User: The target is a phospholipase A1 from Braconidae, a family of parasitoid wasps, possibly just one domain of it.

Target sequence: MANCHSFSYFYFLVLFVFIFNSADAVTQEKLDSIFLRLYTGNDVSEYIDENLNNLKNLLSQIDDHRNITIYIHGYTESINSTSVKTIVDAYMTRGDHIVMALDWSLIAKESYLGVVASVEAVGTYFARAISNMSCADHSITRRIHIVAHSMGSHVAGAAGRKINPLLPRITGLDPAGPLFNLLRNPLSSSDAEFVDIIHTDAGLYGKTLGSGHVDFWPNRGIRTQPGCPKSAAIYSEDDFCSHHRSWIFYAESLLSEKAFLAVRCSSNGKPSSTDLQIIPMGYATPREARGNYCLITSAQKPYGLQMDGAKEQ

Starting minibinder, 65 residues: MTKEERREEAIQLAIMILLQMIDLSIYKYFFSDDDDDDDDEELFEYIMNRLKRKLKQAFKELKEV

The predicted pose of the binder on its target:
């Protein structure tokens, strides 16, 4: 008699083998297409690009001791995506960071399974490039904060766990969900000294399970985020509305550090009755914070509700 | 956008949704505690229902292309 468990495990095994065998396709040519963009002006219009094998050429541009933010875009995105512009412009308005963005778009535009299979190779290549750039001055890696959206979050995790000593911080913005809840290694708390994650579309485009030192769950971390349409055409901008709230909230937090106060909660979104610790979500999250934090937001800009977002849980 | 591009986008969406449903179903079957909060069960059903509706939408798009 066929066992139902054996049948389920057969499909699981077949999917697992297919994913790993199809992963062999990342060519050095595609890895060589990856570059960092260093922003040199007041907005996204002025920049210097360097391929990852040439990052030492940036050293004279980053010797002013400011902290360095590196942004990593997601699946189907590129250096020209609205998410990159929005985050970079917010950092430039602050003016207190060296700002870079990683473009891995030649790989990130492939099929979803192909991209998932490539994440570890992209992360490893990026980690090697960072290590090579910093080999003459290890203080450089102590200044790096990676901020990453969707699939870029898992690239950041793959890179972070291969850099020694660990980077100070990685922030995940609605890390990609499909395959990363159980079957693939997601961005996790082992990948940097501090990992904080903002969830906005958990269970659909985003991860359902938390994996950071801190996980933030604005509006329960699920769609439909306030102000997003309840139905939308597939692959439309409206279909990504909740997923994209992650980098929209982070950008607002860069300009208003107390915009998104959040209260300690359980992983299912219920506030703790015995631990009412309140911290900011986003840029100003304290490095010692741990656990799950919940808040609500406005349906329109500005999205932050300050203390009210934490209290009205 | 060409007919082929629309079809490929719908195929990729369907794949992503199926992978998410499989991933979460495996998690629920092997790793979740049935004695956990009733809100956890309601959240799982909510997410699975949203995934099913999105999958149906993707198949409808494939039929029309």
């Amino acid at each position: 008699m066929a066992n139902c468990h054996s049948f389920s495990y057969f499909y699981f095994l077949v999917l697992f083998v297919f994913i790993f065998n199809s992963a062999d396709a990342v060519t050095q040519e595609k890895l060589d297409s990856i570059f960092l963009r260093l922003y040199t002006g007041n907005d996204v219009s002025e920049y210097i690009d360097e391929n990852l094998n040439n990052l030492k050429n940036l050293l004279s541009q980053i010797d002013d001791h400011r902290n360095i933010t590196i942004y990593i875009h997601g699946y189907t995105e590129s250096i020209n995506s609205t998410s990159v512009k929005t985050i970079v412009d917010a950092y430039m308005t602050r003016g207190d960071h060296i700002v870079m963005a990683l473009d891995w778009s030649l790989i990130a535009k492939e099929s979803y399974l192909g991209v998932v299979a490539s994440v570890e190779a992209v992360g490893t290549y990026f980690a090697r490039a960072i290590s090579n750039m910093s080999c003459a001055d290890h203080s450089i890696t102590r200044r790096i904060h990676i901020v990453a959206h969707s699939m870029g979050s898992h690239v950041a995790g793959a890179a972070g766990r291969k850099i020694n000593p660990l980077l100070p911080r990685i922030t995940g913005l609605d890390p990609a969900g499909p395959l990363f809840n159980l079957l693939r290694n997601p961005l996790s708390s082992s990948d940097a000294e501090f990992v904080d994650i903002i969830h906005t579309d958990a269970g659909l485009y985003g991860k359902t399970l938390g994996s950071g030192h801190v996980d933030f769950w604005p509006n329960r971390g699920i769609r439909t985020q306030p102000g997003c349409p309840k139905s939308a055409a597939i692959y439309s901008e409206d279909d990504f509305c909740s997923h994209h709230r992650s980098w929209i909230f982070y950008a607002e937090s860069l300009l208003s550090e107390k915009a998104f106060l959040a209260v300690r909660c359980s992983s299912n979104g219920k506030p703790s009755s015995t631990d009412l610790q309140i911290i900011p979500m986003g840029y100003a999250t304290p490095r010692e914070a741990r656990g799950n934090y919940c808040l609500i937001t406005s349906a329109q800009k500005p999205y932050g509700l300050q203390m009210d977002g934490a209290k009205e849980q | 956008m060409t007919k082929e591009e629309r079809r490929e986008e719908a195929i990729q969406l369907a794949i992503m949704i199926l992978l998410q449903m499989i991933d979460l179903s495996i998690y629920k079957y092997f790793f979740s505690d049935d004695d956990d909060d009733d809100d956890d069960e309601e959240l799982f059903e909510y997410i699975m229902n949203r995934l099913k509706r999105k999958l149906k939408q993707a198949f409808k798009e494939l039929k029309e292309v």

Where does it sit?

Reply: Its two helices lie across a site made mostly of loops, including target residues 177–183, 202–209 and 232–235, with target Tyr112 and Leu113 alongside. All structures and outcomes here are model predictions, untested by experiment. Each step is compared with the template, the best design so far.

User: Binder Ile17, in helix 1, only grazes target Leu204. Is I17Y a stronger binder than the starting design?

Reply: Yes, it is predicted to be stronger and becomes the template. The tyrosine packs against target Tyr205 and hydrogen-bonds to it and Asp239. The larger ring probably spans a gap that isoleucine leaves open.

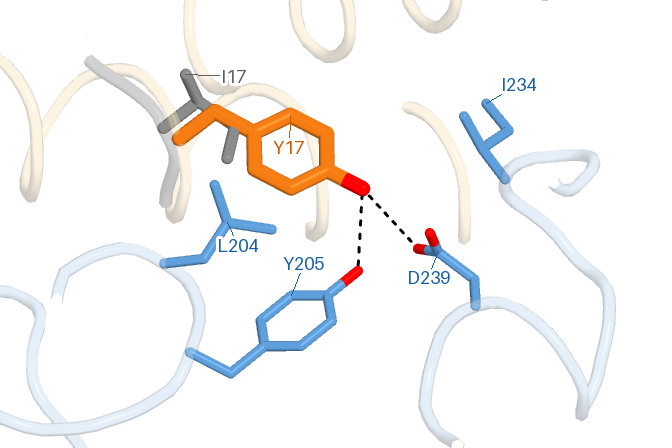
I17Y near target Tyr205 and Asp239, with the old side chain gray, the new one orange and target residues blue. Here and below, any dashes link polar atoms that lie close in one sampled model; the text counts only contacts that most of the models share.

User: Binder Glu61, in helix 2, lies against target Ile234 and hydrogen-bonds to Tyr235. Would E61K hurt the grip?

Reply: Yes, predicted binding weakens sharply, so glutamate stays. The variant has no reliable placement on the target. Lysine cannot accept hydrogen bonds as a carboxylate does, which may contribute.

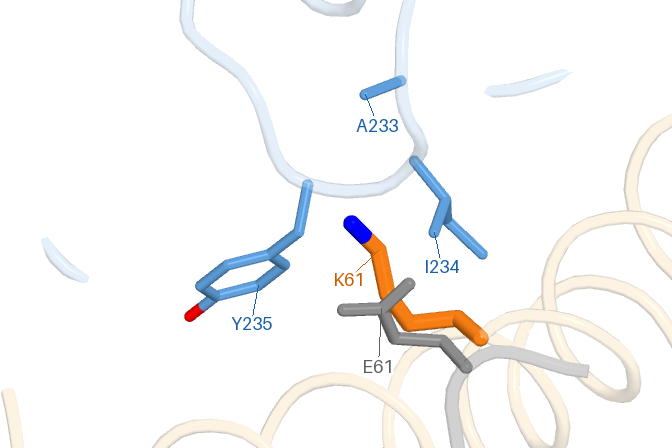
E61K beside target Ile234 and Tyr235.

User: Binder Gln20, in helix 1, hydrogen-bonds to target Asn181 and the backbone of Gly203, Leu204 and Gly206. Assess whether Q20N damages binding.

Reply: It does; predicted binding suffers, and the template stands. Asparagine loses the bonds to target Asn181 and Gly206, probably because it is a carbon shorter.

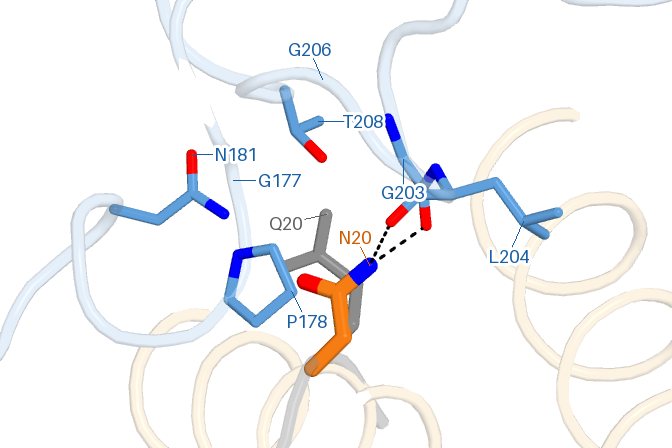
Q20N among target Asn181, Gly203, Leu204 and Gly206.

User: Thinking about L19M in helix 1, where leucine rests on target Tyr112, Pro178 and Leu179. Worth it?

Reply: Probably not; binding is predicted to fall steeply, so leucine stays. Methionine touches a similar patch, trading target Pro178 for Leu113, and the contacts don't explain so large a drop.

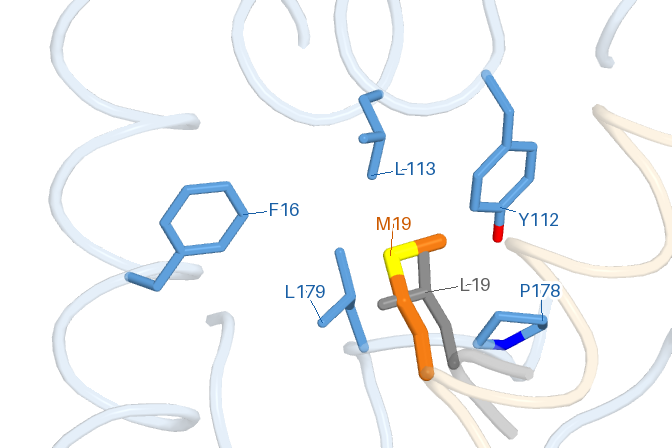
L19M near target Tyr112, Leu113, Pro178 and Leu179.

User: Binder Leu13 contacts target Tyr205 and Ile234, Leu51 contacts target Leu204, and Glu61 meets target Ile234 and Tyr235. Is a variant with L13M, L51M and E61W stronger?

Reply: No, it is predicted to be far weaker, with no trustworthy pose, and is dropped. Losing the binder's Glu61 again is suggestive, but any of the three substitutions could be responsible.

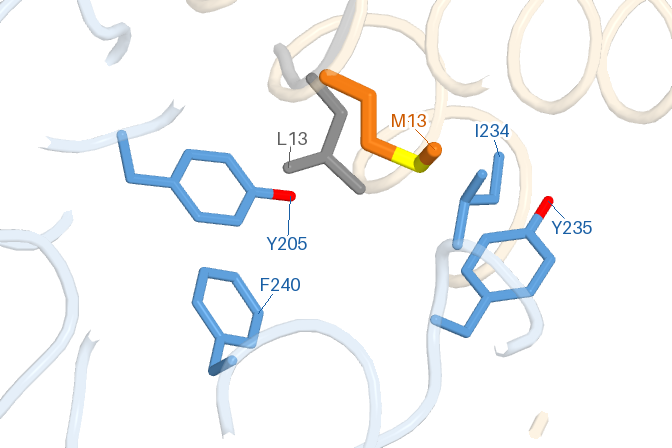
L13M, laid onto the template's pose, near target Tyr205 and Ile234.

User: Binder Asp23, in helix 1, hydrogen-bonds to target Asn181 and the Leu179 backbone. Would D23E loosen the hold?

Reply: No, it should improve predicted binding, and it is carried forward. Glutamate bonds to the target backbone all along Leu179 to Leu183. Its extra carbon probably brings the carboxylate within reach of the loop's amide hydrogens. The gain comes even though binder Tyr17 loses its bond to target Asp239.

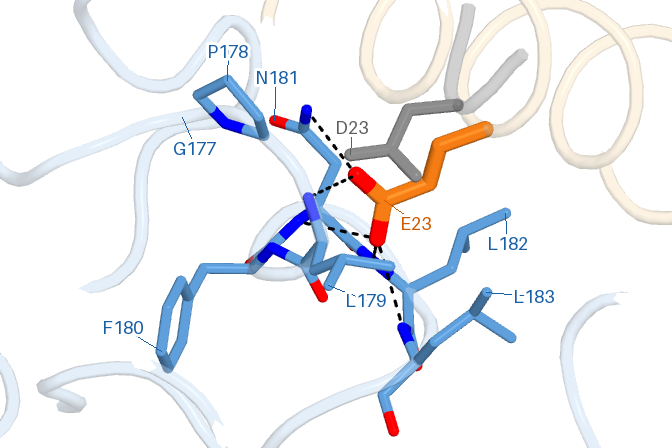
D23E at the target loop from Leu179 to Leu183.

User: Binder Ile15 touches target Leu113, Tyr27 touches target Leu182 and Leu209, and Asp40 brushes target Asn268. Assess whether I15V, Y27F and D40T together damage binding.

Reply: They do; predicted binding suffers badly, and none is kept. The valine leaves target Leu113, the phenylalanine leaves Leu182, and the threonine still only brushes Asn268. Thinner packing may be the cause, though no single substitution can be blamed.

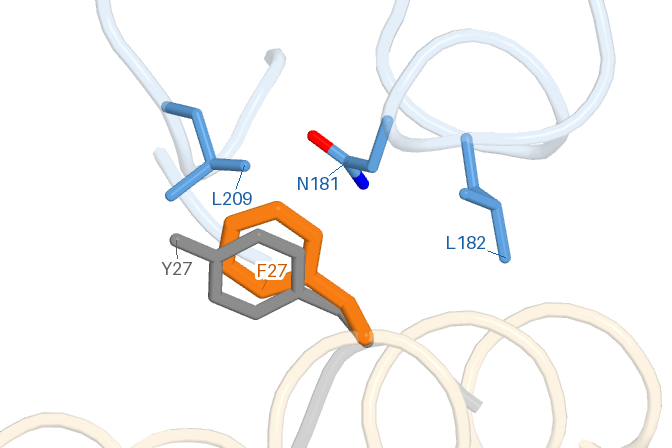
Y27F near target Leu182 and Leu209.

User: Thinking about L13A, M16I and I47H. Binder Leu13 lies on target Tyr205 and Ile234, Met16 on target Tyr112 and Tyr205, and Ile47 on target Gly203. Worth it?

Reply: Probably, yes. A gain is predicted, and all three enter the template. The pose shifts: alanine meets target Ile234 and Tyr235, isoleucine meets Tyr112, Leu113 and Pro178, and histidine meets Thr208. More compact side chains may let helix 1 settle differently, but the credit belongs to the group.

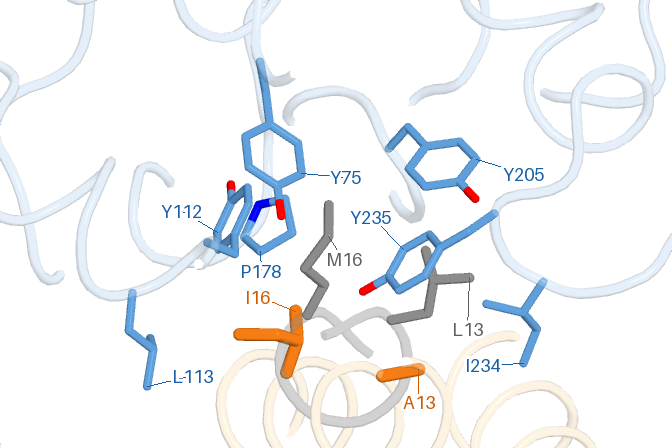
M16I and L13A near target Tyr112, Pro178, Ile234 and Tyr235.

User: Binder Lys54, in helix 2, lies on target Leu204 and forms a salt bridge with Asp239, close to the like-charged Arg223. Does K54Y bind more strongly?

Reply: No, it is predicted to be much weaker, so lysine stays. Tyrosine hydrogen-bonds to target Arg223 but gives up the salt bridge, which apparently matters more than relieving the repulsion.

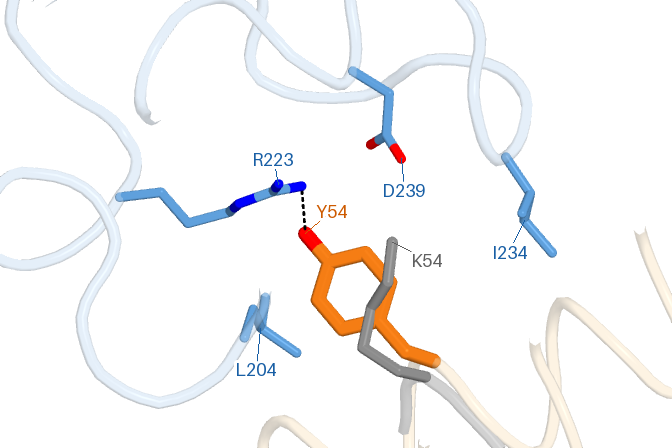
K54Y near target Leu204, Arg223 and Asp239.

User: Binder Ile22, in helix 1, has no consistent target contact. Would I22M hurt?

Reply: No, predicted binding holds steady, and the template is unchanged. Methionine only skims target Phe12, likely too little to matter.

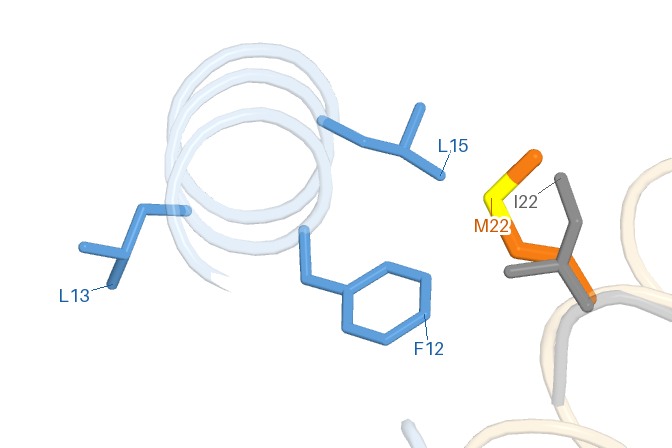
I22M near target Phe12.

User: Binder Leu24 and His47 both touch target Thr208, while Lys54 pairs with target Asp239. Assess whether L24I, H47D and K54R damage binding.

Reply: They do; modelled binding falls, and they are set aside. Isoleucine moves to target Asn181, aspartate hydrogen-bonds to Thr208, and arginine keeps the salt bridge. These contacts reveal no clear culprit.

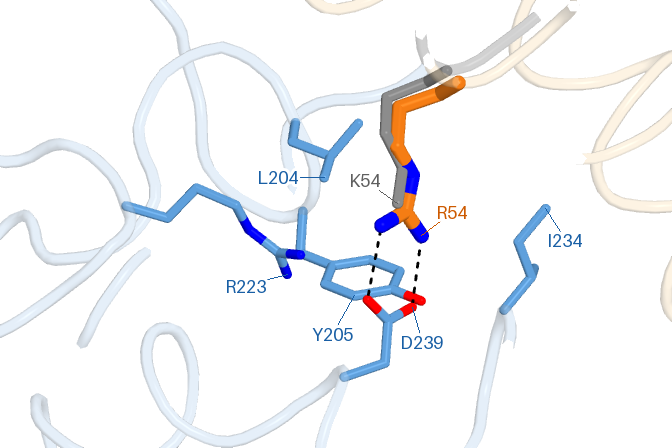
K54R near target Arg223 and Asp239.

User: Thinking about A10L, I16V and L51N. Binder Ala10 makes no steady contact, Ile16 touches target Tyr112, Leu113 and Pro178, and Leu51 grazes target Gly203 and Leu204. Worth it?

Reply: Probably, yes. Binding is predicted to rise, making this the template. Leucine reaches target Ile234, valine keeps Tyr112 and Pro178, and asparagine hydrogen-bonds to the Gly203 backbone. Added nonpolar packing and a polar partner for the backbone could both help, but their effects aren't separated.

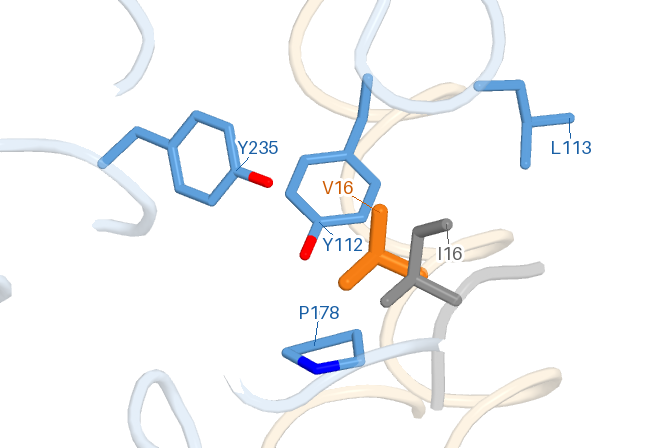
I16V near target Tyr112, Leu113 and Pro178.

User: Binder Gln20 now hydrogen-bonds to target Asn181 and the Gly203 and Leu204 backbone. Is Q20N stronger than this template?

Reply: No, it is predicted to be equivalent, and glutamine stays. Asparagine retains target Pro178 and the Leu204 bond. Glutamine no longer reaches target Gly206 in this template, so shortening it may cost less than before.

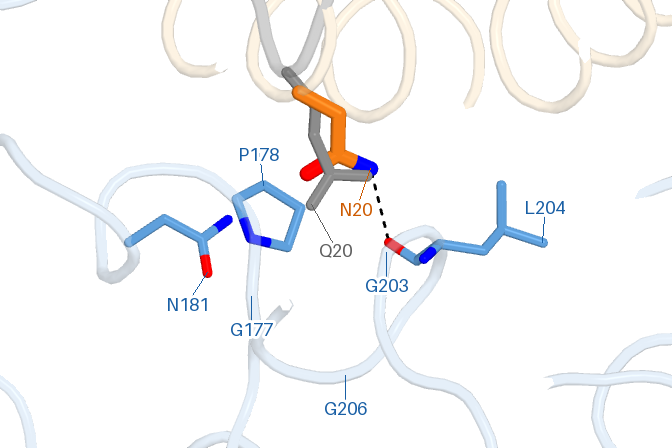
Q20N near target Pro178, Asn181, Gly203 and Leu204.

User: Binder Gln12, in helix 1, lightly touches target Ser111, Tyr112 and Leu113. Would Q12S hurt the grip?

Reply: No, predicted binding stays level, so the template stands. Serine just brushes target Tyr112, and there was probably little to lose.

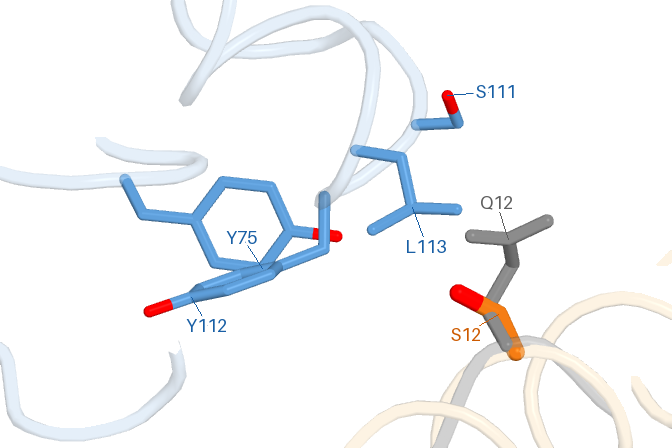
Q12S near target Ser111, Tyr112 and Leu113.

User: Binder Gln12 makes those light contacts, Val16 sits on target Tyr112 and Pro178, and Leu43 has no steady partner. Assess whether Q12S, V16I and L43R damage binding.

Reply: They don't; predicted binding is stable, and the template remains. Serine loses contact, isoleucine covers the same residues as valine, and arginine hydrogen-bonds to the target's Ser267 backbone. Either branched side chain seems to fit binder position 16.

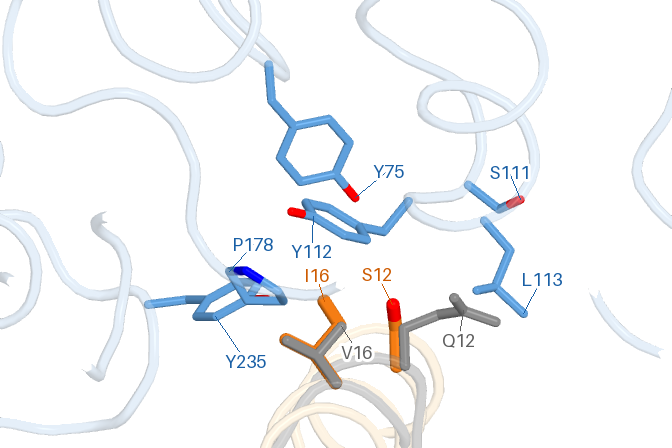
V16I and Q12S near target Tyr112 and Pro178.

User: Thinking about E9Q with Q12S and L43R. Binder Glu9 rests on target Tyr235, while Gln12 and Leu43 contribute little contact. Worth it?

Reply: Not for binding; no change is expected, and none is adopted. Glutamine still rests on target Tyr235, suggesting that contact needs no charge. Serine stays clear, and arginine reaches target Ser267 and Asn268 without evident benefit.

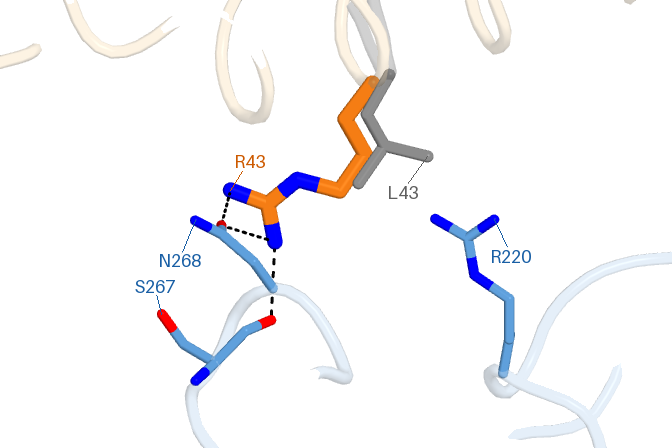
L43R near target Ser267 and Asn268.

User: Binder His47, in helix 2, contacts target Gly203 and Thr208. Is H47V stronger?

Reply: No, it is predicted to be equivalent, so histidine stays. Valine keeps target Gly203 while binder Leu43 picks up Thr208, perhaps compensating.

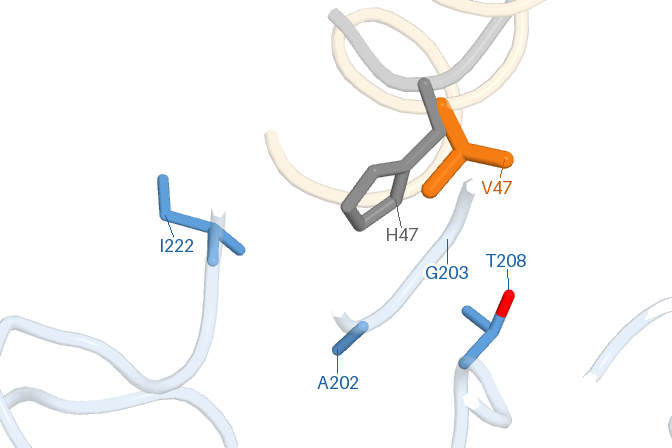
H47V near target Gly203 and Thr208.

User: Which design is best overall?

Reply: The template carrying A10L, L13A, M16V, I17Y, D23E, I47H and L51N. It is predicted to bind far better than the start, with a confidently modelled interface.

Final sequence: MTKEERREELIQAAIVYLLQMIELSIYKYFFSDDDDDDDDEELFEYHMNRNKRKLKQAFKELKEV

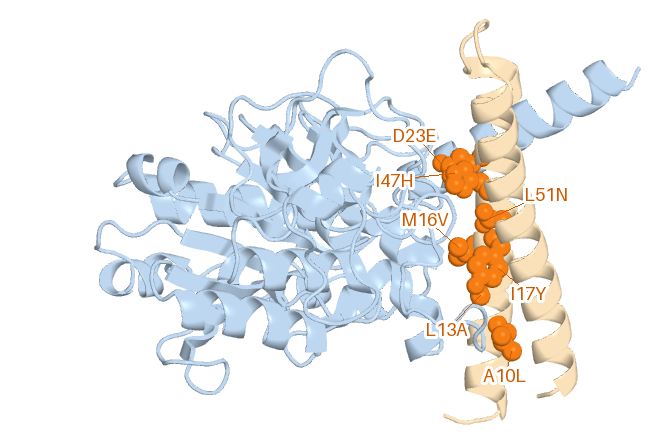
The final complex, with the target pale blue, the binder pale orange and side chains that differ from the start as orange spheres.

User: What does this target want from a binder?

Reply: On helix 1, the predictions favor tyrosine at 17 against target Tyr205, glutamate at 23 to engage the backbone of target residues 179–183, and leucine at 19 on target Leu179. Glutamine at 20 is the safer choice, though its advantage depends on the template. On helix 2, they favor lysine at 54 for target Asp239 and glutamate at 61 beside target Ile234.

Binder Leu10, Ala13, Val16 or Ile16, and Asn51 have support only in combinations, while positions 9, 12, 22, 43 and 47 tolerate at least some change. The predictions argue against methionine at 19, tyrosine at 54, lysine at 61, and changing positions 15, 27 and 40 together to valine, phenylalanine and threonine.